# Reading a nanobody interface on an Actinomycetes dipeptidase

The starting design is a 112-residue nanobody (VHH) that sits against a dipeptidase from Actinomycetes, using its CDR2 and much of one framework face. All structures and binding effects described here are computed predictions, with no experimental measurement behind them.

Target sequence: LVLALESMPALDSAVELLPTLHRLGVRVASIAHWGRTALADGSGEDATASRLTAAGVRTLREMERLGMIFDVSHLGASGVAHVLELATRPVMATHSSARALRDHHRNLTDDQIRAIAATGGVICVNFVPGFLSEDPADYTVDRLVDHIEHVVSVGGIDHVGLGPDFVHEVLIDVTPPCCEDLSYGEIDPLAVLPGLEGPRGLPLVTEALVKRGLPDDDIVKIIGGNVHRLFRAELGRPR

Starting nanobody: EVQLVESGGGLVQAGGSLRLSCVASGIDIENDGMAWYRQPPGNERDWVATIRDDRTYYADSVKGRFTVSRDNAKNTLYLQMNSLEPEDTATYYCWDINNRIWGQGTLVTVSS

Backbone model:
């Protein structure tokens, strides 16, 4: 089990809290969600073309010092470029799909896929149906596998993983009613791929990869081997 | 035998209101996620709103103007559409997320 933070809203710009979060078990973190934070703009703010703030840069440096993996999912395109200029360790996309197949700001361009792979990182493909297709009839495991195979073709087999983004229980059971005003853009946050409402459905992904004829060794990498490799190499090693 | 049937569509002037209904038969929608989608002329179906367990979610394009609700005793899903704009012109469909069943659609035309 590896703990991660999305957007780090509790930090605001207080980089000095990262060692405490690391002591609490946090090993992966991103610095933005959909919108603007003190550290960077998220992908919903791509029109600003802004880079990381000074605090964002210090956060990246401190994460590398602590042996934490920087997660670029949700980060705006200019922010991703800035991270890639500065990073000295592999970066990861914990839940991002391919823009070539579904043109959405949450998805990665082929150039971004190649650049993340070049760091030695892993792109974990998001299962949220609206990020996989514009058409609800195409909310399928086969469409998910299309994205997986695209990331393999662009970034290489050693750099792809699964990032399901299972949020159904969070949105319904945990999130307070006041959060119904949160922006989901034009994406239904409760849409699901059939049988993949939660982690118990993950064997359906393996079955679909087998049906596509991928070699067993490639399937093992996709379903966890690449992420495990990255985590063994990077986590918990203060520099 | 299993059907979702929309009604309440029609012609309305910009600024007006309509209430759409979707009556389910052959299934019980009480425990399902239920959604409204719309298909503008010549375009794909776009998500409008979703309800499950009395939580509601809206596309940014309709937030503040549309309200999704349901009456479990009547097995009916509703969409209250206020402050209608010509861009809201579309065929509106209800969708049972869990059973993956579309209704037949009801046409809404908003004149300028």
């Amino acid at each position: 089990l590896v703990l991660a933070l999305e957007s780090m809203p509790a930090l605001d710009s207080a980089v000095e809290l990262l060692p405490t979060l690391h002591r609490l078990g946090v090993r992966v973190a991103s610095i933005a969600h959909w919108g603007r934070t003190a550290l960077a703009d998220g992908s919903g703010e791509d029109a600003t073309a802004s880079r990381l703030t000074a605090a964002g840069v210090r956060t990246l440096r401190e994460m590398e010092r602590l042996g934490m993996i920087f997660d670029v999912s949700h980060l705006g395109a200019s922010g991703v470029a800035h991270v890639l200029e500065l990073a000295t360790r592999p970066v990861m996309a914990t839940h991002s799909s391919a823009r070539a197949l579904r043109d959405h700001h949450r998805n990665l361009t082929d150039d971004q896929i190649r650049a993340i792979a070049a760091t030695g990182g892993v792109i974990c493909v998001n299962f949220v149906p609206g990020f996989l297709s514009e058409d609800p009839a195409d909310y399928t495991v086969d469409r998910l596998v299309d994205h997986i195979e695209h990331v393999v073709s662009v970034g290489g087999i050693d750099h792809v993983g699964l990032g399901p983004d299972f949020v159904h229980e969070v949105l319904i059971d945990v999130t307070p009613p006041c959060c119904e005003d949160l922006s989901y853009g034009e994406i239904d946050p409760l849409a699901v791929l059939p049988g993949l409402e939660g982690p118990r459905g993950l064997p359906l992904v393996t079955e679909a990869l087998v049906k596509r004829g991928l070699p067993d060794d490639d399937i093992v990498k996709i379903i966890g081997g690449n992420v495990h490799r990255l985590f063994r190499a990077e986590l918990g090693r203060p520099r | 035998e299993v059907q979702l049937v929309e009604s309440g569509g029609g012609l309305v002037q910009a600024g007006g209101s309509l209430r759409l209904s979707c009556v389910a038969s052959g299934i019980d929608i009480e425990n399902d996620g239920m959604a409204w989608y719309r298909q503008p002329p010549g375009n794909e179906r776009d998500w409008v709103a979703t309800i499950r367990d009395d939580r509601t979610y809206y596309a940014d394009s309709v937030k503040g103007r549309f309200t999704v609700s349901r009456d479990n005793a009547k097995n009916t899903l509703y969409l209250q559409m206020n402050s209608l704009e010509p861009e809201d012109t579309a065929t509106y469909y209800c969708w049972d997320i869990n059973n993956r069943i579309w209704g037949q659609g009801t046409l809404v035309t908003v004149s300028s």

Residues are numbered sequentially along each chain, so nanobody positions do not follow a standard antibody scheme.

Much of the contact is with an acidic target loop running from Asp181 to Leu190. The nanobody's Trp47 lies along Glu186 to Pro189 of this loop, and both Trp47 and Thr50 hydrogen-bond to its Asp188. Framework residues Asp60, Ser61 and Lys63 bond to the stretch from Asp181 to Glu186. In CDR2, Arg52, Asp53 and Arg55 gather around Ile172 on a target helix, while Tyr57 rests on the target's Tyr184, Pro189 and Leu190. Elsewhere, the nanobody's Tyr37 and Trp102 touch the target's Pro136, and Arg100 of CDR3 touches Pro194.

Each variant is made from the running best and compared with it.

## 1. I97Y

The mutation I97Y, in CDR3, gives a far better predicted binder. The original isoleucine only grazes the target's Asp188, Leu190 and Val192. Tyrosine packs against Tyr139, Asp188 and Ala191 and forms a hydrogen bond to Asp188. Nearby, the nanobody's Trp95 gains contact with the target's Ala137, while Arg100 leaves Pro194.

The likely explanation is that the longer side chain spans a gap, with its ring supplying packing and its hydroxyl a partner for the carboxylate. This variant becomes the running best.

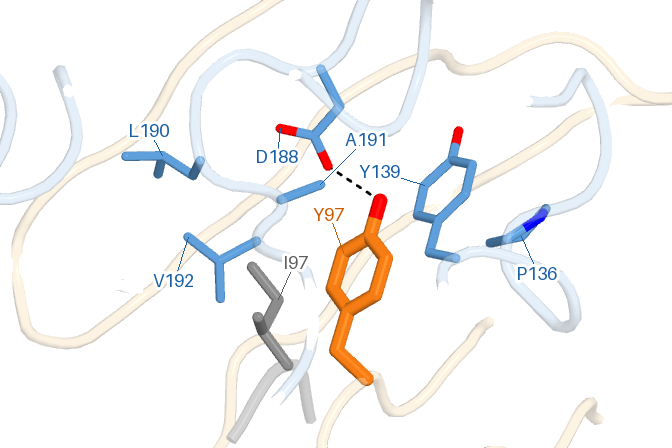
I97Y beside the target's Tyr139, Asp188, Leu190 and Ala191, with the old side chain in gray, the new one in orange and target residues in blue. Dashes in these pictures mark polar contacts in a single prediction; the text goes by what most predictions agree on, which may be fewer bonds.

## 2. T50R

T50R, in CDR2, is predicted to be very harmful. Thr50 hydrogen-bonds to the target's Asp188 and packs against both Asp188 and Leu190. With arginine in its place, the nanobody cannot be positioned reliably, so there are no new contacts to read.

A positive charge near an aspartate looks attractive on paper, but a salt bridge needs room to form. Arginine is probably too large for this spot in the middle of the interface. Thr50 stays.

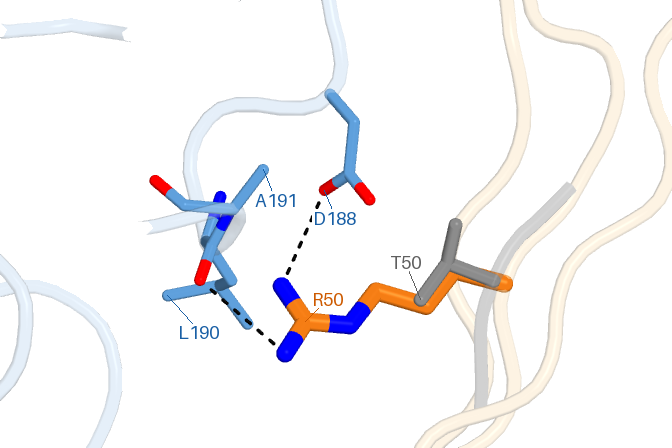
T50R with the target's Asp188, Leu190 and Ala191.

## 3. Y97N

With Y97N, the design ranks far lower. The CDR3 tyrosine's packing on the target's Tyr139, Asp188 and Ala191, and its bond to Asp188, give way to a complex too uncertain to interpret. Asparagine can donate hydrogen bonds, but it is much shorter and has no ring, so polarity without reach seems insufficient here. The running best keeps Tyr97.

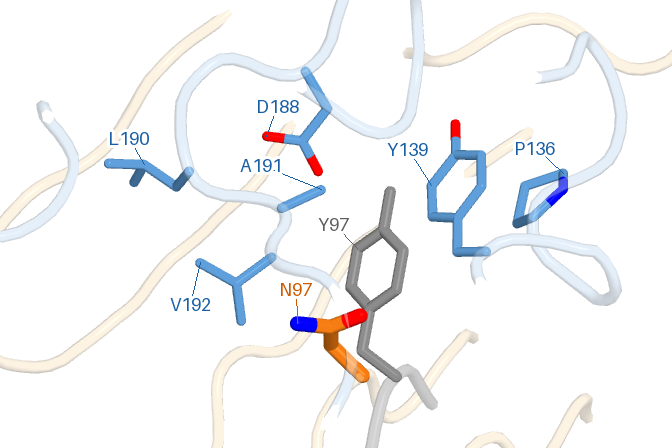
Y97N among the target's Tyr139, Asp188, Leu190 and Ala191.

## 4. Y57F+R100K

Y57F+R100K, which alters CDR2 and CDR3 together, is predicted to bind more tightly. In the running best, Tyr57 packs on the target's Leu171, Pro189 and Leu190. Phenylalanine keeps these and adds Ile172 and Tyr184, a largely nonpolar setting that should suit a plain aromatic ring. Arg100 packs on the target's Ala137 and bonds to its backbone, whereas Lys100 merely brushes Glu197.

The target's Asp188 also changes partners, losing its hydrogen bonds to the nanobody's Trp47 and Thr50 and gaining one from Tyr37. The improved packing at position 57 is a plausible source of the gain, but this variant alone cannot separate the two mutations. Both are carried forward.

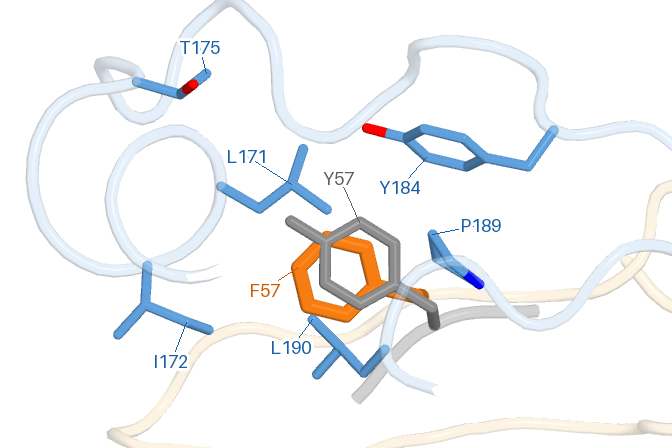
Y57F with the target's Leu171, Ile172, Tyr184, Pro189 and Leu190.

## 5. R55S+A59K

The CDR2 pair R55S+A59K is far inferior by the score. Arg55 packs on the target's Ile172 and hydrogen-bonds to the backbone of Thr175, while serine touches only Pro176. Lys59 keeps alanine's contact with the target's Glu186 and adds a salt bridge to it. Meanwhile, the nanobody's Phe57 loses Ile172, and Lys63 loses its bond to the backbone of Leu182.

A new salt bridge evidently does not guarantee a better design. The loosening around Ile172 may outweigh it, although either mutation could be responsible. Neither is kept.

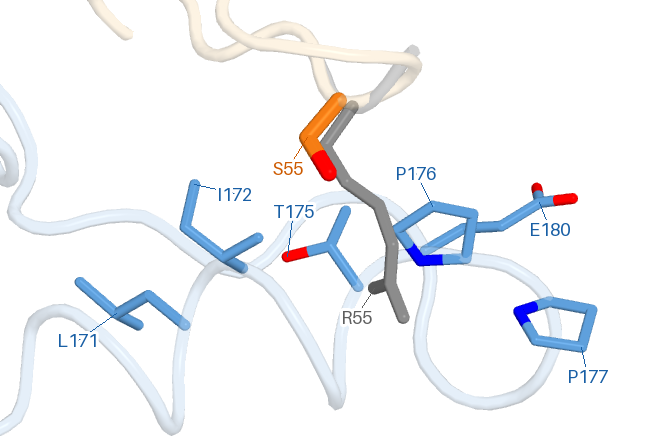
R55S near the target's Ile172, Thr175 and Pro176.

## 6. Y97F

Y97F makes a much poorer predicted binder. In the running best, Tyr97 bonds to the target's Asp188 and packs on Asp188 and Leu190. Phenylalanine, which lacks only the hydroxyl, contacts just Ala191. Asp188 returns to bonding with the nanobody's Trp47 and Thr50 and lets go of Tyr37.

Taken with isoleucine and asparagine, this suggests that position 97 needs the whole tyrosine, with the ring holding the hydroxyl within reach of Asp188. Tyr97 is retained.

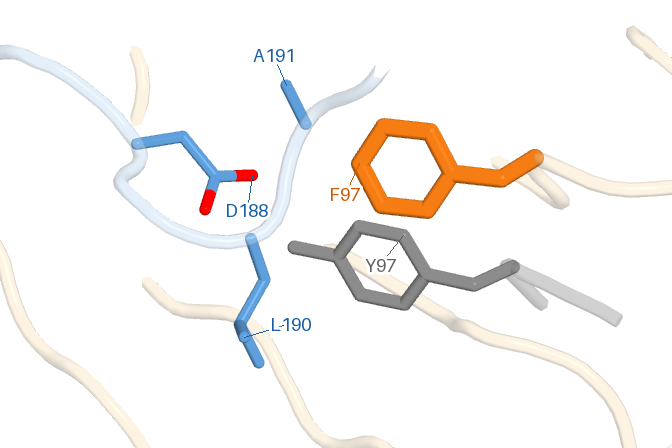
Y97F beside the target's Asp188, Leu190 and Ala191.

## 7. T50I+Y58L

Combining two CDR2 mutations as T50I+Y58L is predicted to weaken binding greatly. Beforehand, Thr50 packs on the target's Leu190 and Tyr58 hardly reaches Gly185. Afterwards, no dependable binding arrangement emerges.

Isoleucine may crowd position 50, or the loss of Tyr58 may disturb the nanobody's own structure, since a residue can matter without touching the target. The two possibilities cannot be told apart, and both mutations are dropped.

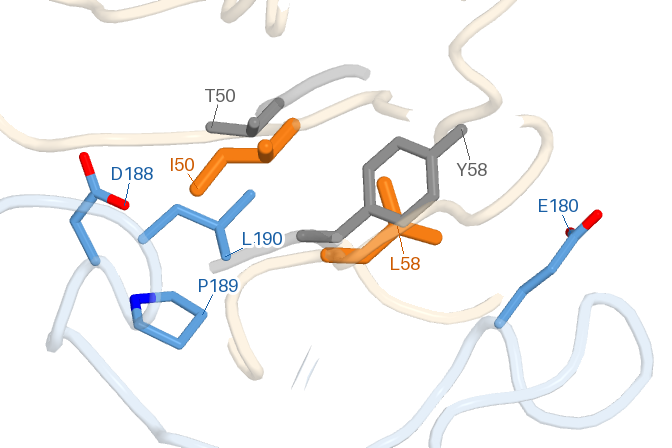
T50I+Y58L with the target's Glu180, Asp188, Pro189 and Leu190.

## 8. R52N

R52N, in CDR2, is predicted to be harmless, ranking about level with the running best. Arg52 hydrogen-bonds to the target's His168 and packs on His168, Ile172 and Leu190. Asparagine keeps only the Ile172 contact.

Losing so much at no apparent cost suggests that arginine's contacts bring little net benefit, perhaps because they require pinning down a flexible, charged side chain. With no gain, the running best is unchanged.

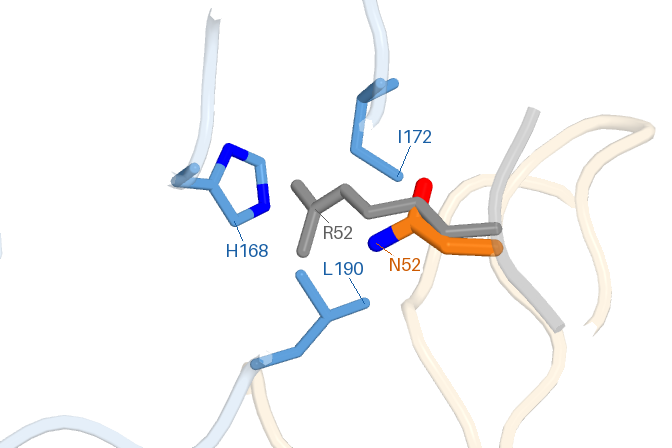
R52N near the target's His168, Ile172 and Leu190.

## 9. R55Y

The R55Y variant ranks lower. Tyrosine preserves this CDR2 position's packing on the target's Ile172 and adds Pro176, but it loses arginine's hydrogen bond to the Thr175 backbone. The target's Asp188 again trades Tyr37 for Trp47 and Thr50 as its partners.

Extra nonpolar contact apparently does not make up for what arginine offers, which includes both that bond and a positive charge facing an acidic target. Arg55 remains.

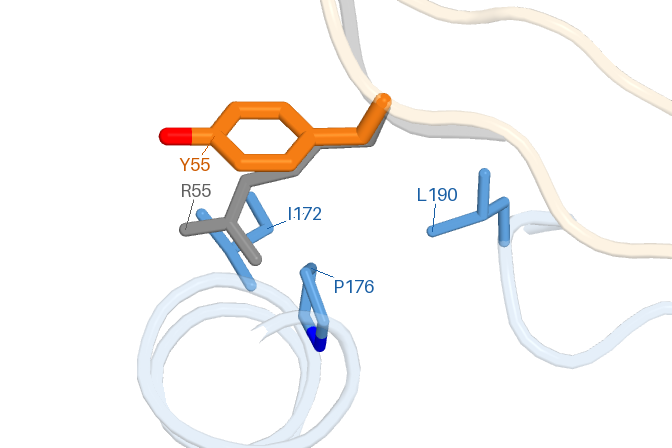
R55Y with the target's Ile172, Pro176 and Leu190, the old binder laid onto the new pose.

## 10. R52H

R52H is predicted to be helpful. Histidine packs on the same target residues as arginine, namely His168, Ile172 and Leu190, but without the hydrogen bond to His168. In the framework, Glu44 gains contact with the target's Glu134.

The contacts do not fully explain the gain. One reading is that a compact ring provides the packing that asparagine lacks, without the cost of confining arginine. His52 joins the running best.

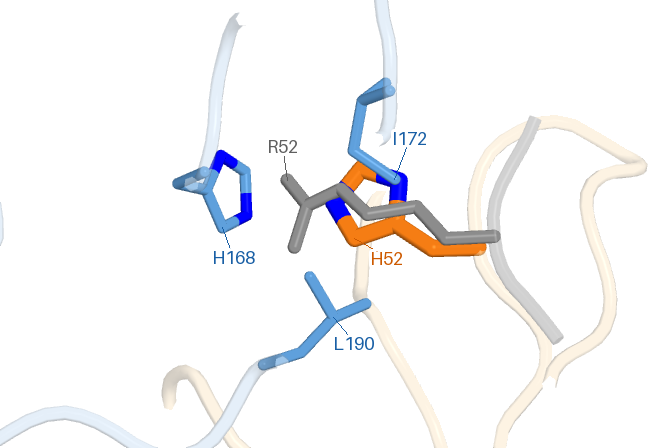
R52H among the target's His168, Ile172 and Leu190.

## 11. D53E

D53E, in CDR2, leaves the ranking essentially unchanged. Asp53 makes only glancing contact with the target's Ile172, and the longer glutamate brings its negative charge close to Asp173. Elsewhere, the nanobody's Lys100 forms a salt bridge with the target's Glu197. Repulsion and attraction may cancel, or both may be minor at these edges of the interface. The mutation is not adopted.

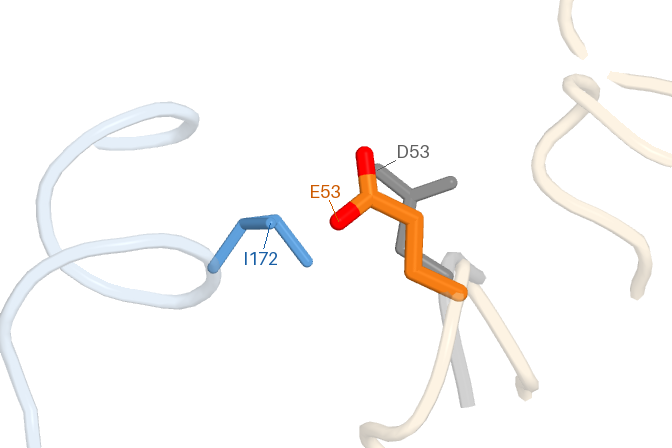
D53E beside the target's Ile172.

## 12. T50M+R55S

For T50M+R55S, predicted binding is much weaker. The running best has Thr50 against the target's Leu190, and Arg55 on Ile172 and bonded to the Thr175 backbone. The variant yields no trustworthy placement.

Methionine enlarges a position that may be cramped, while serine removes arginine's reach and charge. Either could do the damage, and neither is carried forward.

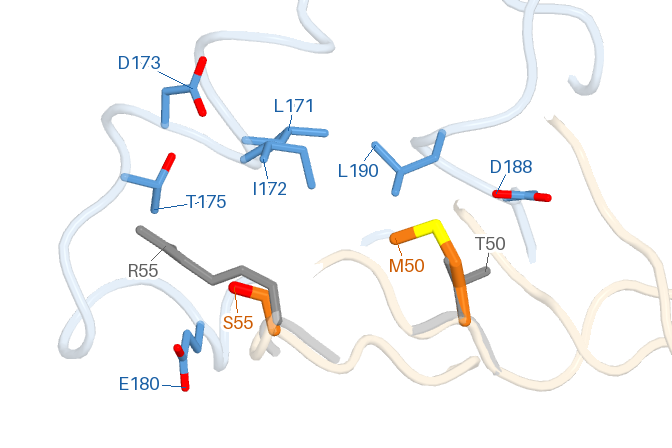
T50M+R55S laid onto the earlier design's pose, with the target's Ile172, Thr175, Asp188 and Leu190.

## 13. R55Q

R55Q is inferior by the score. Glutamine reproduces both arginine's packing on the target's Ile172 and its bond to the Thr175 backbone, and Lys100 even gains a salt bridge with the target's Glu197.

The direct contacts therefore do not account for the drop. Charge is a reasonable suspect, since the target has Asp173 and Glu180 in this region and serine, tyrosine and glutamine are all neutral. The running best keeps Arg55.

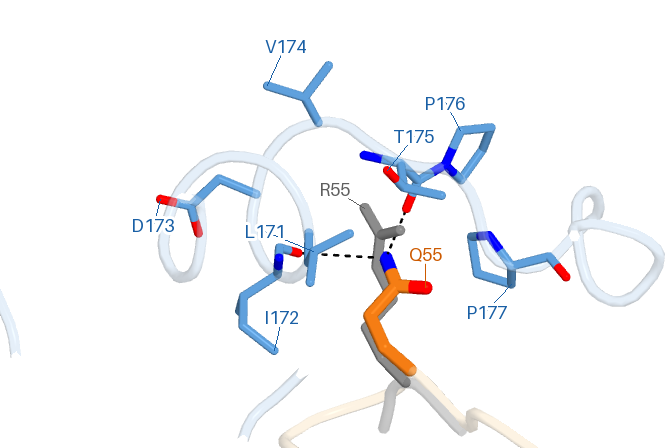
R55Q with the target's Ile172, Asp173, Thr175 and Pro176.

## 14. F57Y

Restoring the CDR2 tyrosine with F57Y gives a poorer predicted binder. Phe57 packs on the target's Leu171, Ile172, Tyr184, Pro189 and Leu190. Tyrosine gains a hydrogen bond to the Leu171 backbone but loses the packing on Leu171 and Ile172.

Because Lys100 is held constant, this variant isolates position 57 and supports Y57F as a contributor in variant 4. A hydroxyl seems to cost more than it returns in this nonpolar patch, in contrast to position 97, where it meets a carboxylate. Phe57 stays.

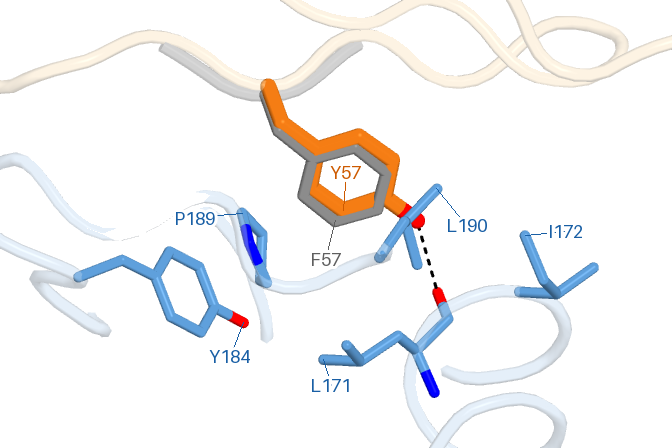
F57Y against the target's Leu171, Ile172, Tyr184, Pro189 and Leu190.

## 15. T50K

T50K ranks far lower. Threonine packs on the target's Leu190, whereas the lysine variant has no credible modelled complex. Every replacement tried at this CDR2 position is larger than threonine, which points to limited space. Only arginine and lysine are tested alone, however, so positive charge may also play a part. Thr50 is kept.

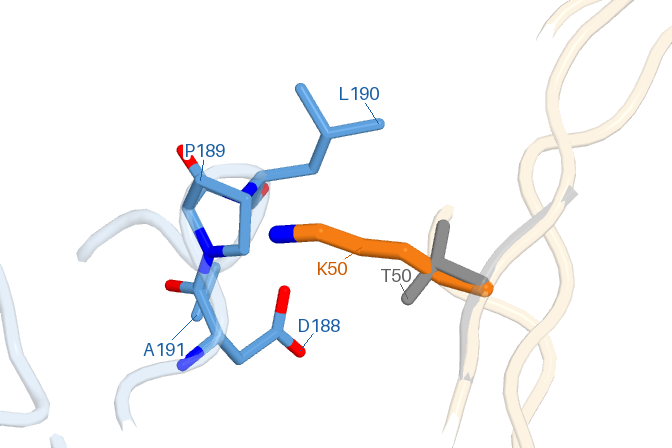
T50K laid onto the earlier design's pose, with the target's Asp188, Pro189, Leu190 and Ala191.

## The best design

The best design overall is variant 10, which carries R52H+Y57F+I97Y+R100K. It ranks far higher than the starting nanobody, and its interface is predicted with confidence.

Final nanobody: EVQLVESGGGLVQAGGSLRLSCVASGIDIENDGMAWYRQPPGNERDWVATIHDDRTFYADSVKGRFTVSRDNAKNTLYLQMNSLEPEDTATYYCWDYNNKIWGQGTLVTVSS

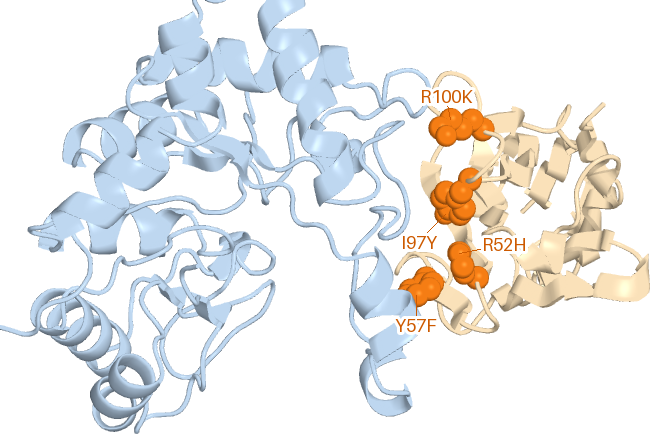
The whole final complex, with the target in pale blue, the nanobody in pale orange and the side chains that differ from the start as orange spheres.

## What this target wants from a binder

The predictions favor a binder that engages the target's Asp188 and covers the neighboring nonpolar patch formed by Leu171, Ile172, Tyr184, Pro189 and Leu190. That means tyrosine at nanobody position 97 to bond with Asp188, and phenylalanine at 57 to pack into the patch. They also favor a small threonine at 50, a compact histidine ring at 52, and a long, positive arginine at 55 that reaches the target's Thr175 backbone. Position 53 accepts either acidic residue, and the separate effect of Lys100 is unknown.

The framework supplies the rest of the modelled interface. Tyr37 bonds to the target's Asp188, Trp47 lies along Glu186 to Pro189, and Asp60, Ser61 and Lys63 bond to the same acidic loop. None of these is mutated here, so their importance is inferred from contacts alone.

The predictions disfavor larger side chains at 50, particularly positive ones, neutral replacements at 55, a hydroxyl at 57 and the loss of one at 97. An added salt bridge or hydrogen bond is not reason enough to keep a mutation, especially when packing around the target's Ile172 is lost along the way.